Nanobody variants against the repressor CzrA

A lysine on one helix of the target lies beside three different nanobody side chains: one acidic, one basic and one hydrophobic. That target is CzrA, an HTH-type transcriptional repressor from Anaerococcus. All structures and shifts in binding here are computed, not measured.

Target sequence: MEKSFENVSNNDLFDLANLFKVFSDSTRIRILFSLFDYEKNVNTISKELNLSQSAISHQLRYLKDSNLVKSQRDGQAMIYALSDRHVKFIIKLGLEHLYEDR

Starting nanobody: QVQLVESGGGMVQPGGSLRLSCAASGFTLQLDAMHWVRRAPGKGPEWVSTIKVVLGATYYADSVKGRFTISRDNAKNTLYLQMNSLKPEDTALYYCAKEGDSPDSEKDVLEYWGQGTQVTVSS

Backbone model:
């Protein structure tokens, strides 16, 4: 289905800009990428990124509040996943763009 | 346009080795989980191996563990399957495959397939 620019409001573009601000942090991007293939708990993410569990937990709370990750309790631990495939593809397309020459 | 082209198949004696290649175009191979699937004569498809995006984690069917190695060369956008200690039961048409290329594609459904490359293991 084709859309025109006149169907995309200024409020939509403002919300889009705010969405990209969430992506603009290198730690948050690294966390999102770490969740590309499967869900993980904080300890696993912390080890993969070599960052403290408290730093990872803080960023995960922000990402969850921004609807970019979701969480589920598995026993005593919380596991995190990307909220949907759109989040994965935003990162994927960004990386593909960066891998192009120019 | 996503395209996958397999090559490197052929006839080999039991105990021999072959290396299959899958040249990918229209997408960046390292940013997708990639799979090898084979189809033996008169049988349905059988999953062989997977390489994932994060850390390049690899997984194998029990029937090929220790003999087959999946890998990729990101610079060449090419997937490989190194097959050692080949057995007659490894005779099959081998495909590389991946999931759909949009957020709306069904998870864990292999949407893109190559044409396959024939591997025949016989004395």
């Amino acid at each position: 289905m084709e859309k025109s620019f006149e169907n995309v409001s200024n409020n939509d573009l403002f919300d889009l800009a705010n969405l990209f601000k969430v992506f603009s942090d290198s730690t948050r991007i690294r966390i999102l990428f770490s969740l590309f293939d499967y869900e993980k708990n904080v300890n696993t993410i912390s080890k993969e990124l070599n960052l403290s569990q408290s730093a990872i937990s803080h960023q995960l709370r922000y990402l969850k509040d921004s609807n970019l990750v979701k969480s589920q309790r598995d026993g005593q631990a919380m596991i995190y996943a990307l909220s949907d495939r759109h989040v994965k593809f935003i990162i994927k397309l960004g990386l593909e763009h960066l891998y192009e020459d120019r | 346009q996503v395209q996958l082209v397999e090559s490197g198949g052929g006839m080999v004696q039991p105990g021999g080795s072959l290396r299959l290649s899958c040249a990918a175009s229209g997408f960046t191979l390292q940013l997708d989980a990639m799979h090898w699937v084979r189809r033996a004569p008169g049988k349905g498809p059988e999953w062989v191996s997977t390489i994932k995006v994060v850390l390049g984690a690899t997984y194998y069917a029990d029937s090929v563990k220790g003999r087959f190695t999946i890998s990729r060369d990101n610079a060449k956008n090419t997937l490989y399957l190194q097959m050692n200690s080949l057995k007659p039961e490894d005779t099959a048409l081998y495909y590389c495959a991946k999931e759909g290329d949009s957020p709306d594609s069904e998870k864990d459904v292999l949407e893109y397939w190559g044409q396959g490359t024939q591997v025949t293991v016989s004395s």

Numbering is sequential along each chain, with no antibody scheme. The lysine is target K92, and its neighbours are binder D32, K98 and L31. Each candidate makes one change to the current lead, the best design so far, which is initially the starting nanobody.

How would you classify the predicted effect of P103G on binding: increased, decreased or unchanged?

Prediction: Decreased, by a lot. Binder P103, in CDR3, rests against target R85, H86 and F89, and its backbone hydrogen-bonds to R85. With glycine, no reliable complex emerges. Removing the ring probably costs both nonpolar contact and loop stiffness.

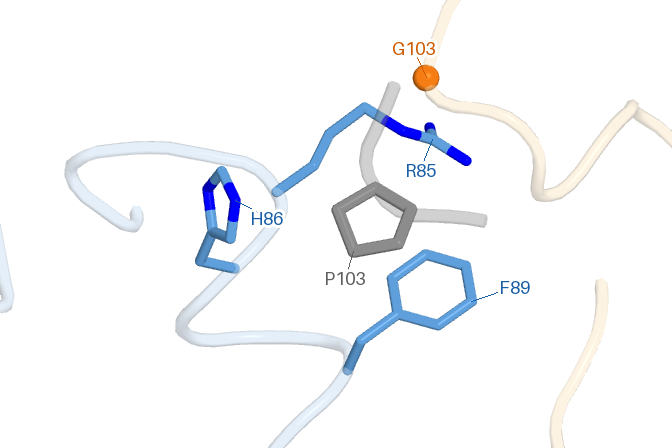
P103G laid onto the earlier pose, with the old side chain gray, the new residue orange and target R85, H86 and F89 blue. In every panel, a dashed line is a polar contact in that particular model; a bond that most other predictions lack is treated as absent in the text.

Is S102N something I'd regret ordering, going by predicted binding?

Prediction: Not really; binding is about the same. Serine and asparagine at this CDR3 position both only graze target R85 and F89, so one small polar group seems as good as the other. Binder V54 gains contact with target F36, to no clear benefit, and the current lead keeps S102.

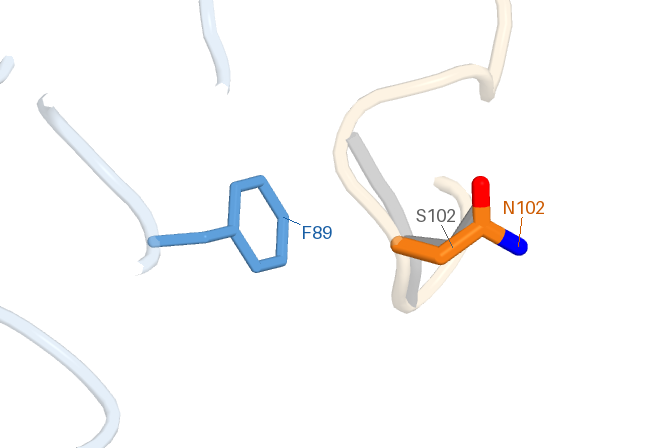
S102N beside target F89.

Say we engineer P103V into the binder. Is a gain, a loss or no real change in binding expected?

Prediction: A large loss. Valine is close to proline in size and might seem able to cover target R85, H86 and F89, yet the variant cannot be placed with confidence. This suggests that proline's constraint on the backbone matters along with its nonpolar surface.

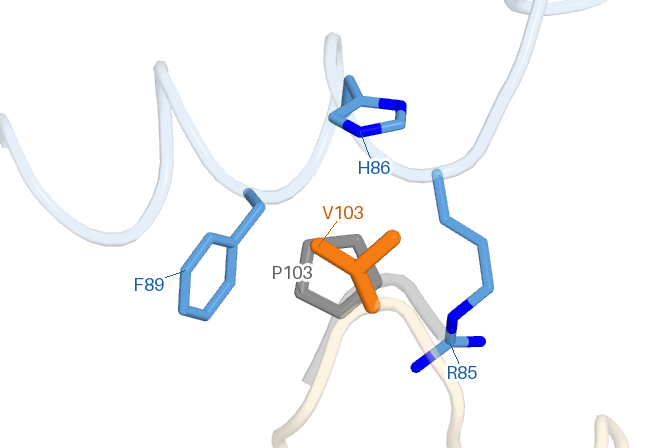
P103V with target R85, H86 and F89.

Does P103I leave predicted binding increased, decreased or unchanged?

Prediction: Sharply decreased. Isoleucine offers more hydrocarbon to target R85, H86 and F89, but no dependable arrangement replaces the proline's contacts. Its branched side chain may suit neither the space nor the bend of the loop.

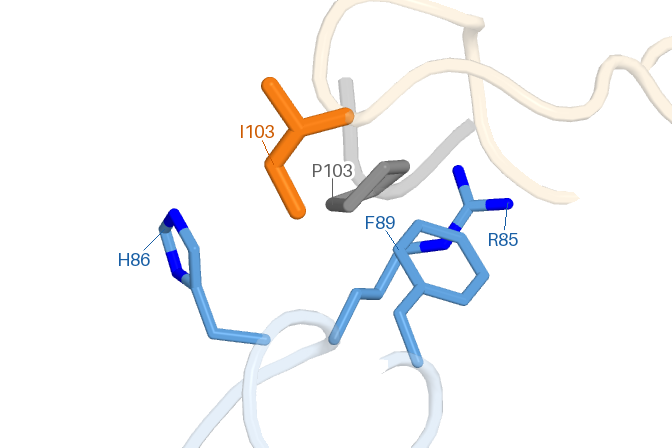
P103I with target R85, H86 and F89.

Would I regret ordering K98G, as far as modelled binding goes?

Prediction: Probably; binding gets far worse. Binder K98, at the base of CDR3, is near target K92, so glycine should remove a repulsion between positive charges. Instead, the nanobody's position on the target becomes uncertain. The contacts do not explain this, though the lysine may help support the loop.

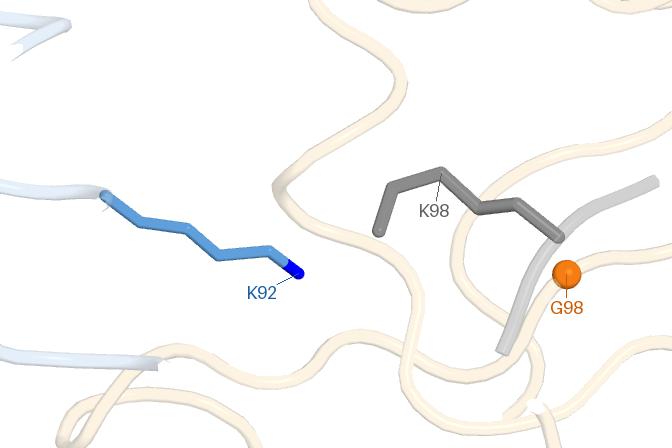
K98G near target K92.

Suppose the binder carries D101Q. Gain, loss or no real change in predicted binding?

Prediction: No real change. The CDR3 aspartate only brushes target F89 and K92, and glutamine does likewise. The negative charge apparently contributes little in this design, and the current lead retains D101.

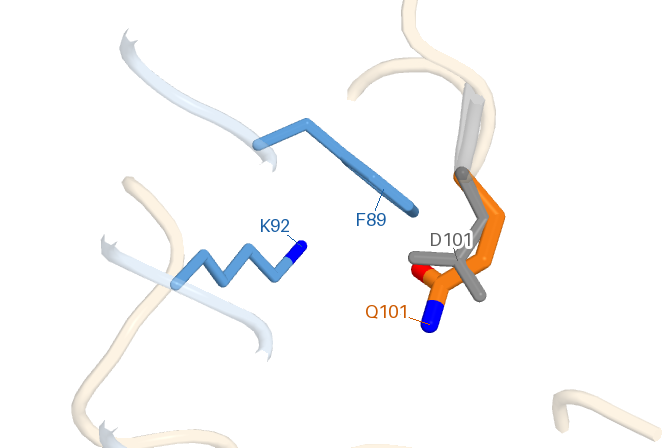
D101Q with target F89 and K92.

With T28F, is computed binding increased, decreased or unchanged?

Prediction: Increased. Threonine in CDR1 hardly reaches target E96 and Y99, whereas phenylalanine lies against both and extends to E100. Binder Q30 also comes to rest on target Y99. The larger ring plausibly fills a gap, meeting the tyrosine and the carbon stems of the glutamates. T28F joins the current lead.

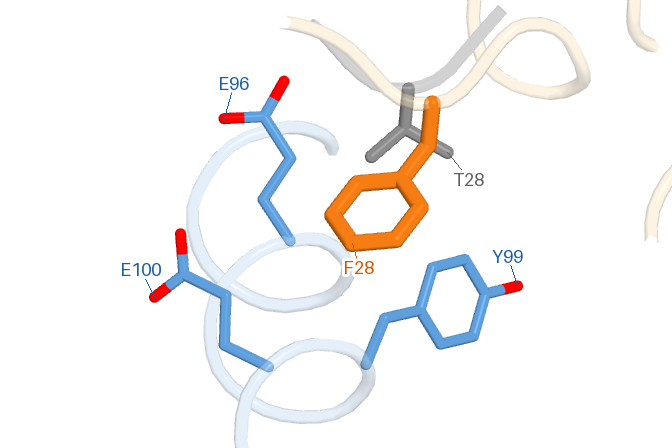
T28F with target E96, Y99 and E100.

Is Q30Y an order I'd regret, judging by predicted binding?

Prediction: Probably; binding gets much worse. Binder Q30, in CDR1, now leans on target Y99, and a second tyrosine could in principle stack there. However, the variant yields no convincing complex. A bulky, rigid ring may crowd a spot already shared with binder F28 and L31.

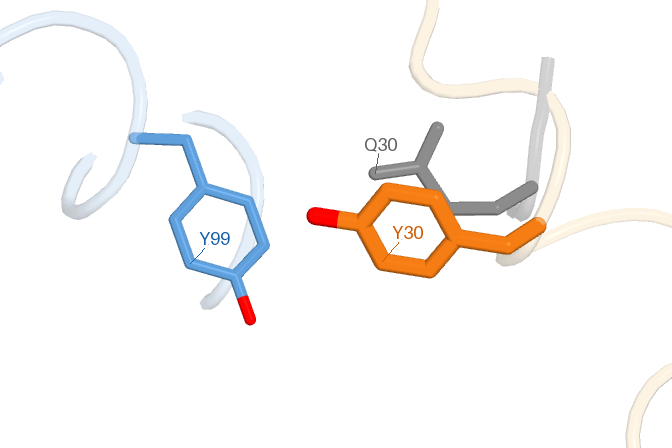
Q30Y beside target Y99.

Say we build in S102I. Should we expect a gain, a loss or no real change in binding?

Prediction: A large loss. In the current lead, the backbone of binder S102 hydrogen-bonds to target R85, while the isoleucine variant has no trustworthy placement. Since asparagine is tolerated in the starting design, a hydrophobic side chain that branches next to the backbone may be what disturbs CDR3.

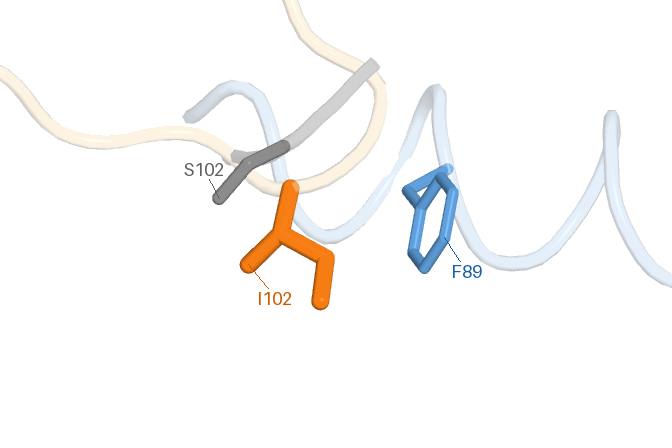
S102I beside target F89.

How would you classify modelled binding after P103T: increased, decreased or unchanged?

Prediction: Greatly decreased. Binder P103 sits on target H86 and F89 in the current lead, and threonine leaves the binding geometry unresolved. It lacks proline's backbone constraint and would bring a hydroxyl to a contact between rings, either of which could hurt.

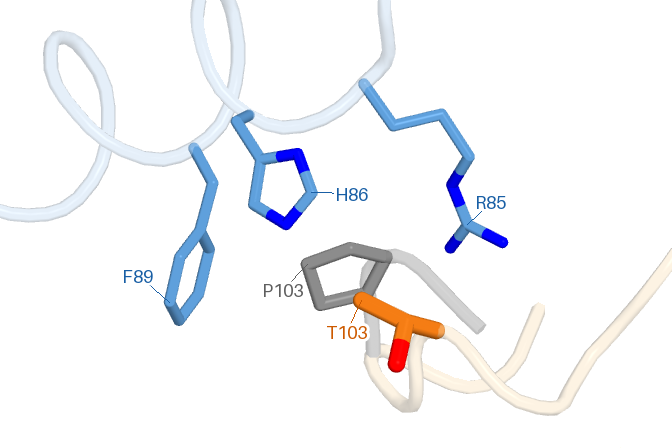
P103T with target R85, H86 and F89.

Going by computed binding, would I regret ordering K98E?

Prediction: Probably; binding gets far worse. Glutamate could turn the repulsion from target K92 into an attraction, but no credible bound structure results. With glycine also faring badly, binder K98 seems to have a role, perhaps within the nanobody itself, that its target contacts do not reveal.

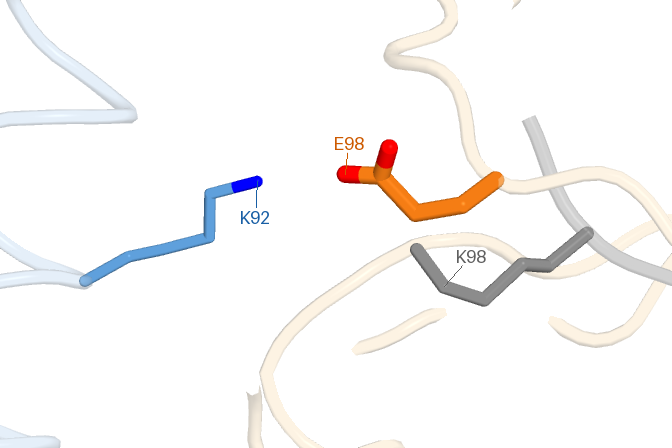
K98E near target K92.

Suppose we introduce V53N. Gain, loss or no real change in modelled binding?

Prediction: A heavy loss. Binder V53, in CDR2, nestles against target F33 and F36, and its backbone hydrogen-bonds to target D37. The asparagine variant finds no well-defined position. A polar amide is probably a poor partner for two phenyl rings, which cannot replace the hydrogen bonds it makes with water.

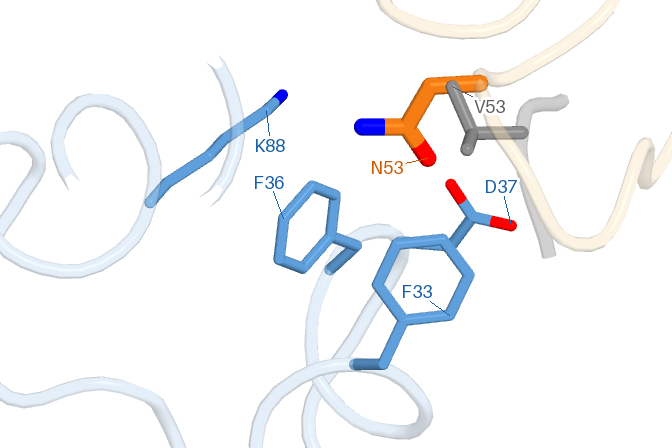
V53N with target F33, F36, D37 and K88.

Is predicted binding increased, decreased or unchanged by L31D?

Prediction: Strongly decreased. Binder L31, in CDR1, spans target K92, L95, E96 and Y99 along one helix face. With aspartate, the complex cannot be modelled reliably. Any attraction to target K92 is likely outweighed by lost hydrophobic contact and by placing a negative charge beside target E96.

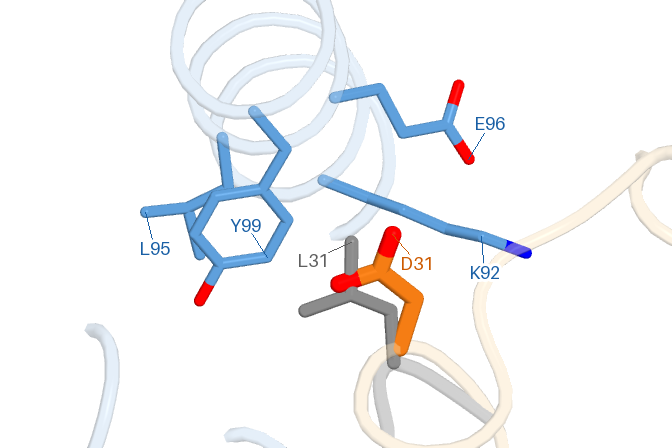
L31D laid onto the earlier pose, with target K92, L95, E96 and Y99.

Is D104Y something I'd regret ordering, in terms of expected binding?

Prediction: No, it improves binding. The CDR3 aspartate has no consistent partner on the target, whereas tyrosine both presses against target H86 and hydrogen-bonds to it. Binder E99 also regains the salt bridge to target R85 seen in the starting design. A side chain that is both aromatic and polar seems well matched to histidine, and D104Y is carried forward with T28F.

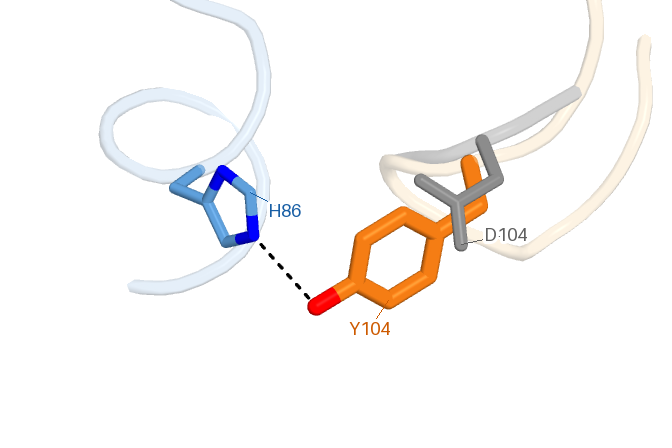
D104Y beside target H86.

Say we engineer P103V into this updated lead. Gain, loss or no real change in predicted binding?

Prediction: Loss. Valine keeps the proline's contacts with target H86 and F89 but not with R85. Binder Y104 also loses both its hydrogen bond and its packing with target H86, and the salt bridge from binder E99 to target R85 disappears. The proline therefore appears to position its CDR3 neighbours, and it stays.

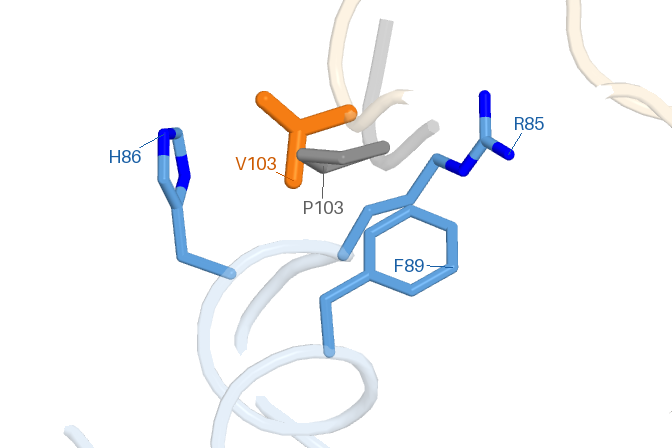
P103V with target R85, H86 and F89.

Does Y104M leave computed binding increased, decreased or unchanged?

Prediction: Decreased. Methionine only skims target H86, giving up the tyrosine's close fit and hydrogen bond. A flexible nonpolar chain apparently cannot stand in for the ring and hydroxyl, although this candidate does not show which of the two matters more. The current lead keeps Y104.

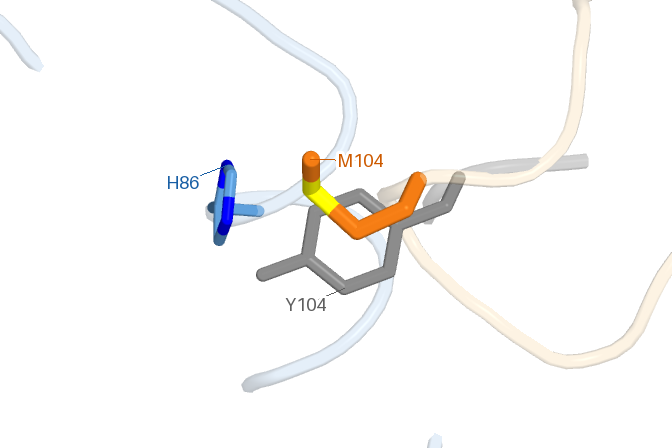
Y104M beside target H86.

Would I regret ordering S105Y, based on predicted binding?

Prediction: Probably; binding gets worse. Binder S105, in CDR3, makes only glancing contact with target R85 in the current lead, while the tyrosine variant forms a backbone hydrogen bond to it. That contact does not account for the decline, and a backbone bond needs no large side chain. Serine remains.

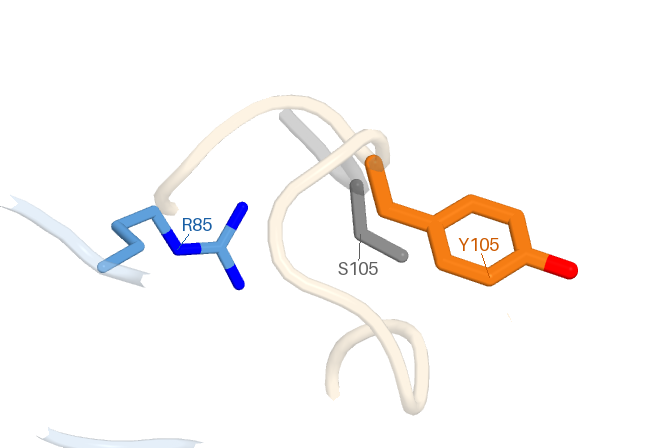
S105Y beside target R85.

Suppose we put K52H into the binder. Is a gain, a loss or no real change in binding expected?

Prediction: Gain. The CDR2 lysine lies against target D37 without forming a salt bridge. Histidine keeps that contact and adds target Y38, although binder V54 stops packing against D37. The meeting of the histidine and tyrosine rings plausibly outweighs that loss, and K52H enters the current lead.

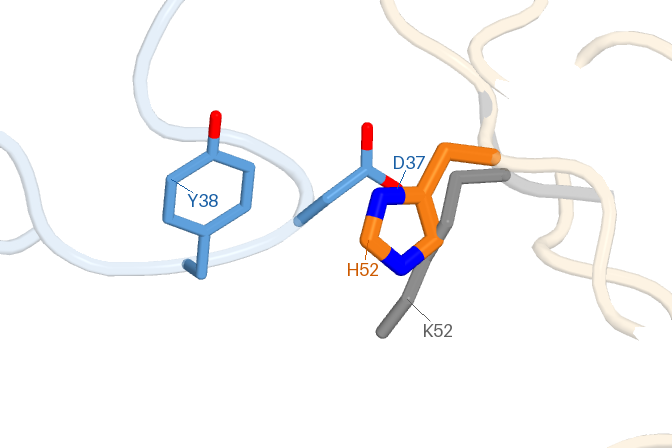
K52H with target D37 and Y38.

The best design overall is T28F+K52H+D104Y. It is predicted to bind far better than the starting nanobody, and its interface is modelled with moderate confidence.

Its sequence: QVQLVESGGGMVQPGGSLRLSCAASGFFLQLDAMHWVRRAPGKGPEWVSTIHVVLGATYYADSVKGRFTISRDNAKNTLYLQMNSLKPEDTALYYCAKEGDSPYSEKDVLEYWGQGTQVTVSS

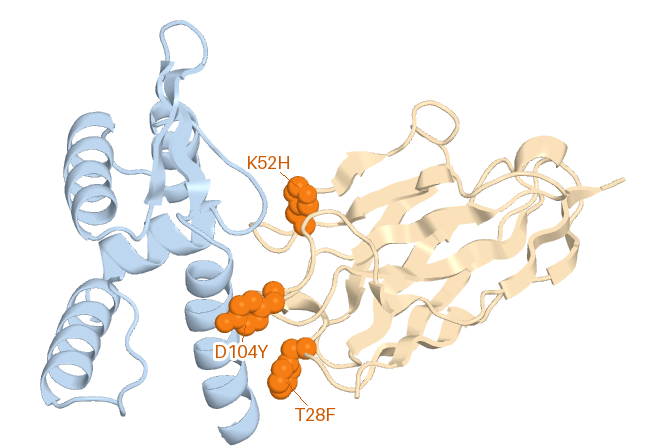
The whole final complex, with the target pale blue, the binder pale orange and the side chains of T28F+K52H+D104Y as orange spheres.

The predictions favor a binder that covers three patches of CzrA. Along the target helix from K92 to E100, they favor an aromatic ring at binder position 28, glutamine at 30 and hydrophobic leucine at 31. Binder D32 and D101 form salt bridges with target K92 in the final model, though the charge at 101 seems dispensable in the starting design. On the target patch from F33 to Y38, they favor histidine at binder position 52 and nonpolar valine at 53, with the backbones of binder V53 and V54 hydrogen-bonding to target D37.

Against target R85, H86 and F89, they favor proline at binder position 103 and tyrosine at 104, flanked by small polar residues at 102 and 105, with binder E99 pairing with target R85. They argue against replacing binder P103, putting charged or polar groups at 31 or 53, and adding the bulk of tyrosine at 30 or 105 or of isoleucine at 102. They also favor keeping binder K98, despite the like charge nearby on the target.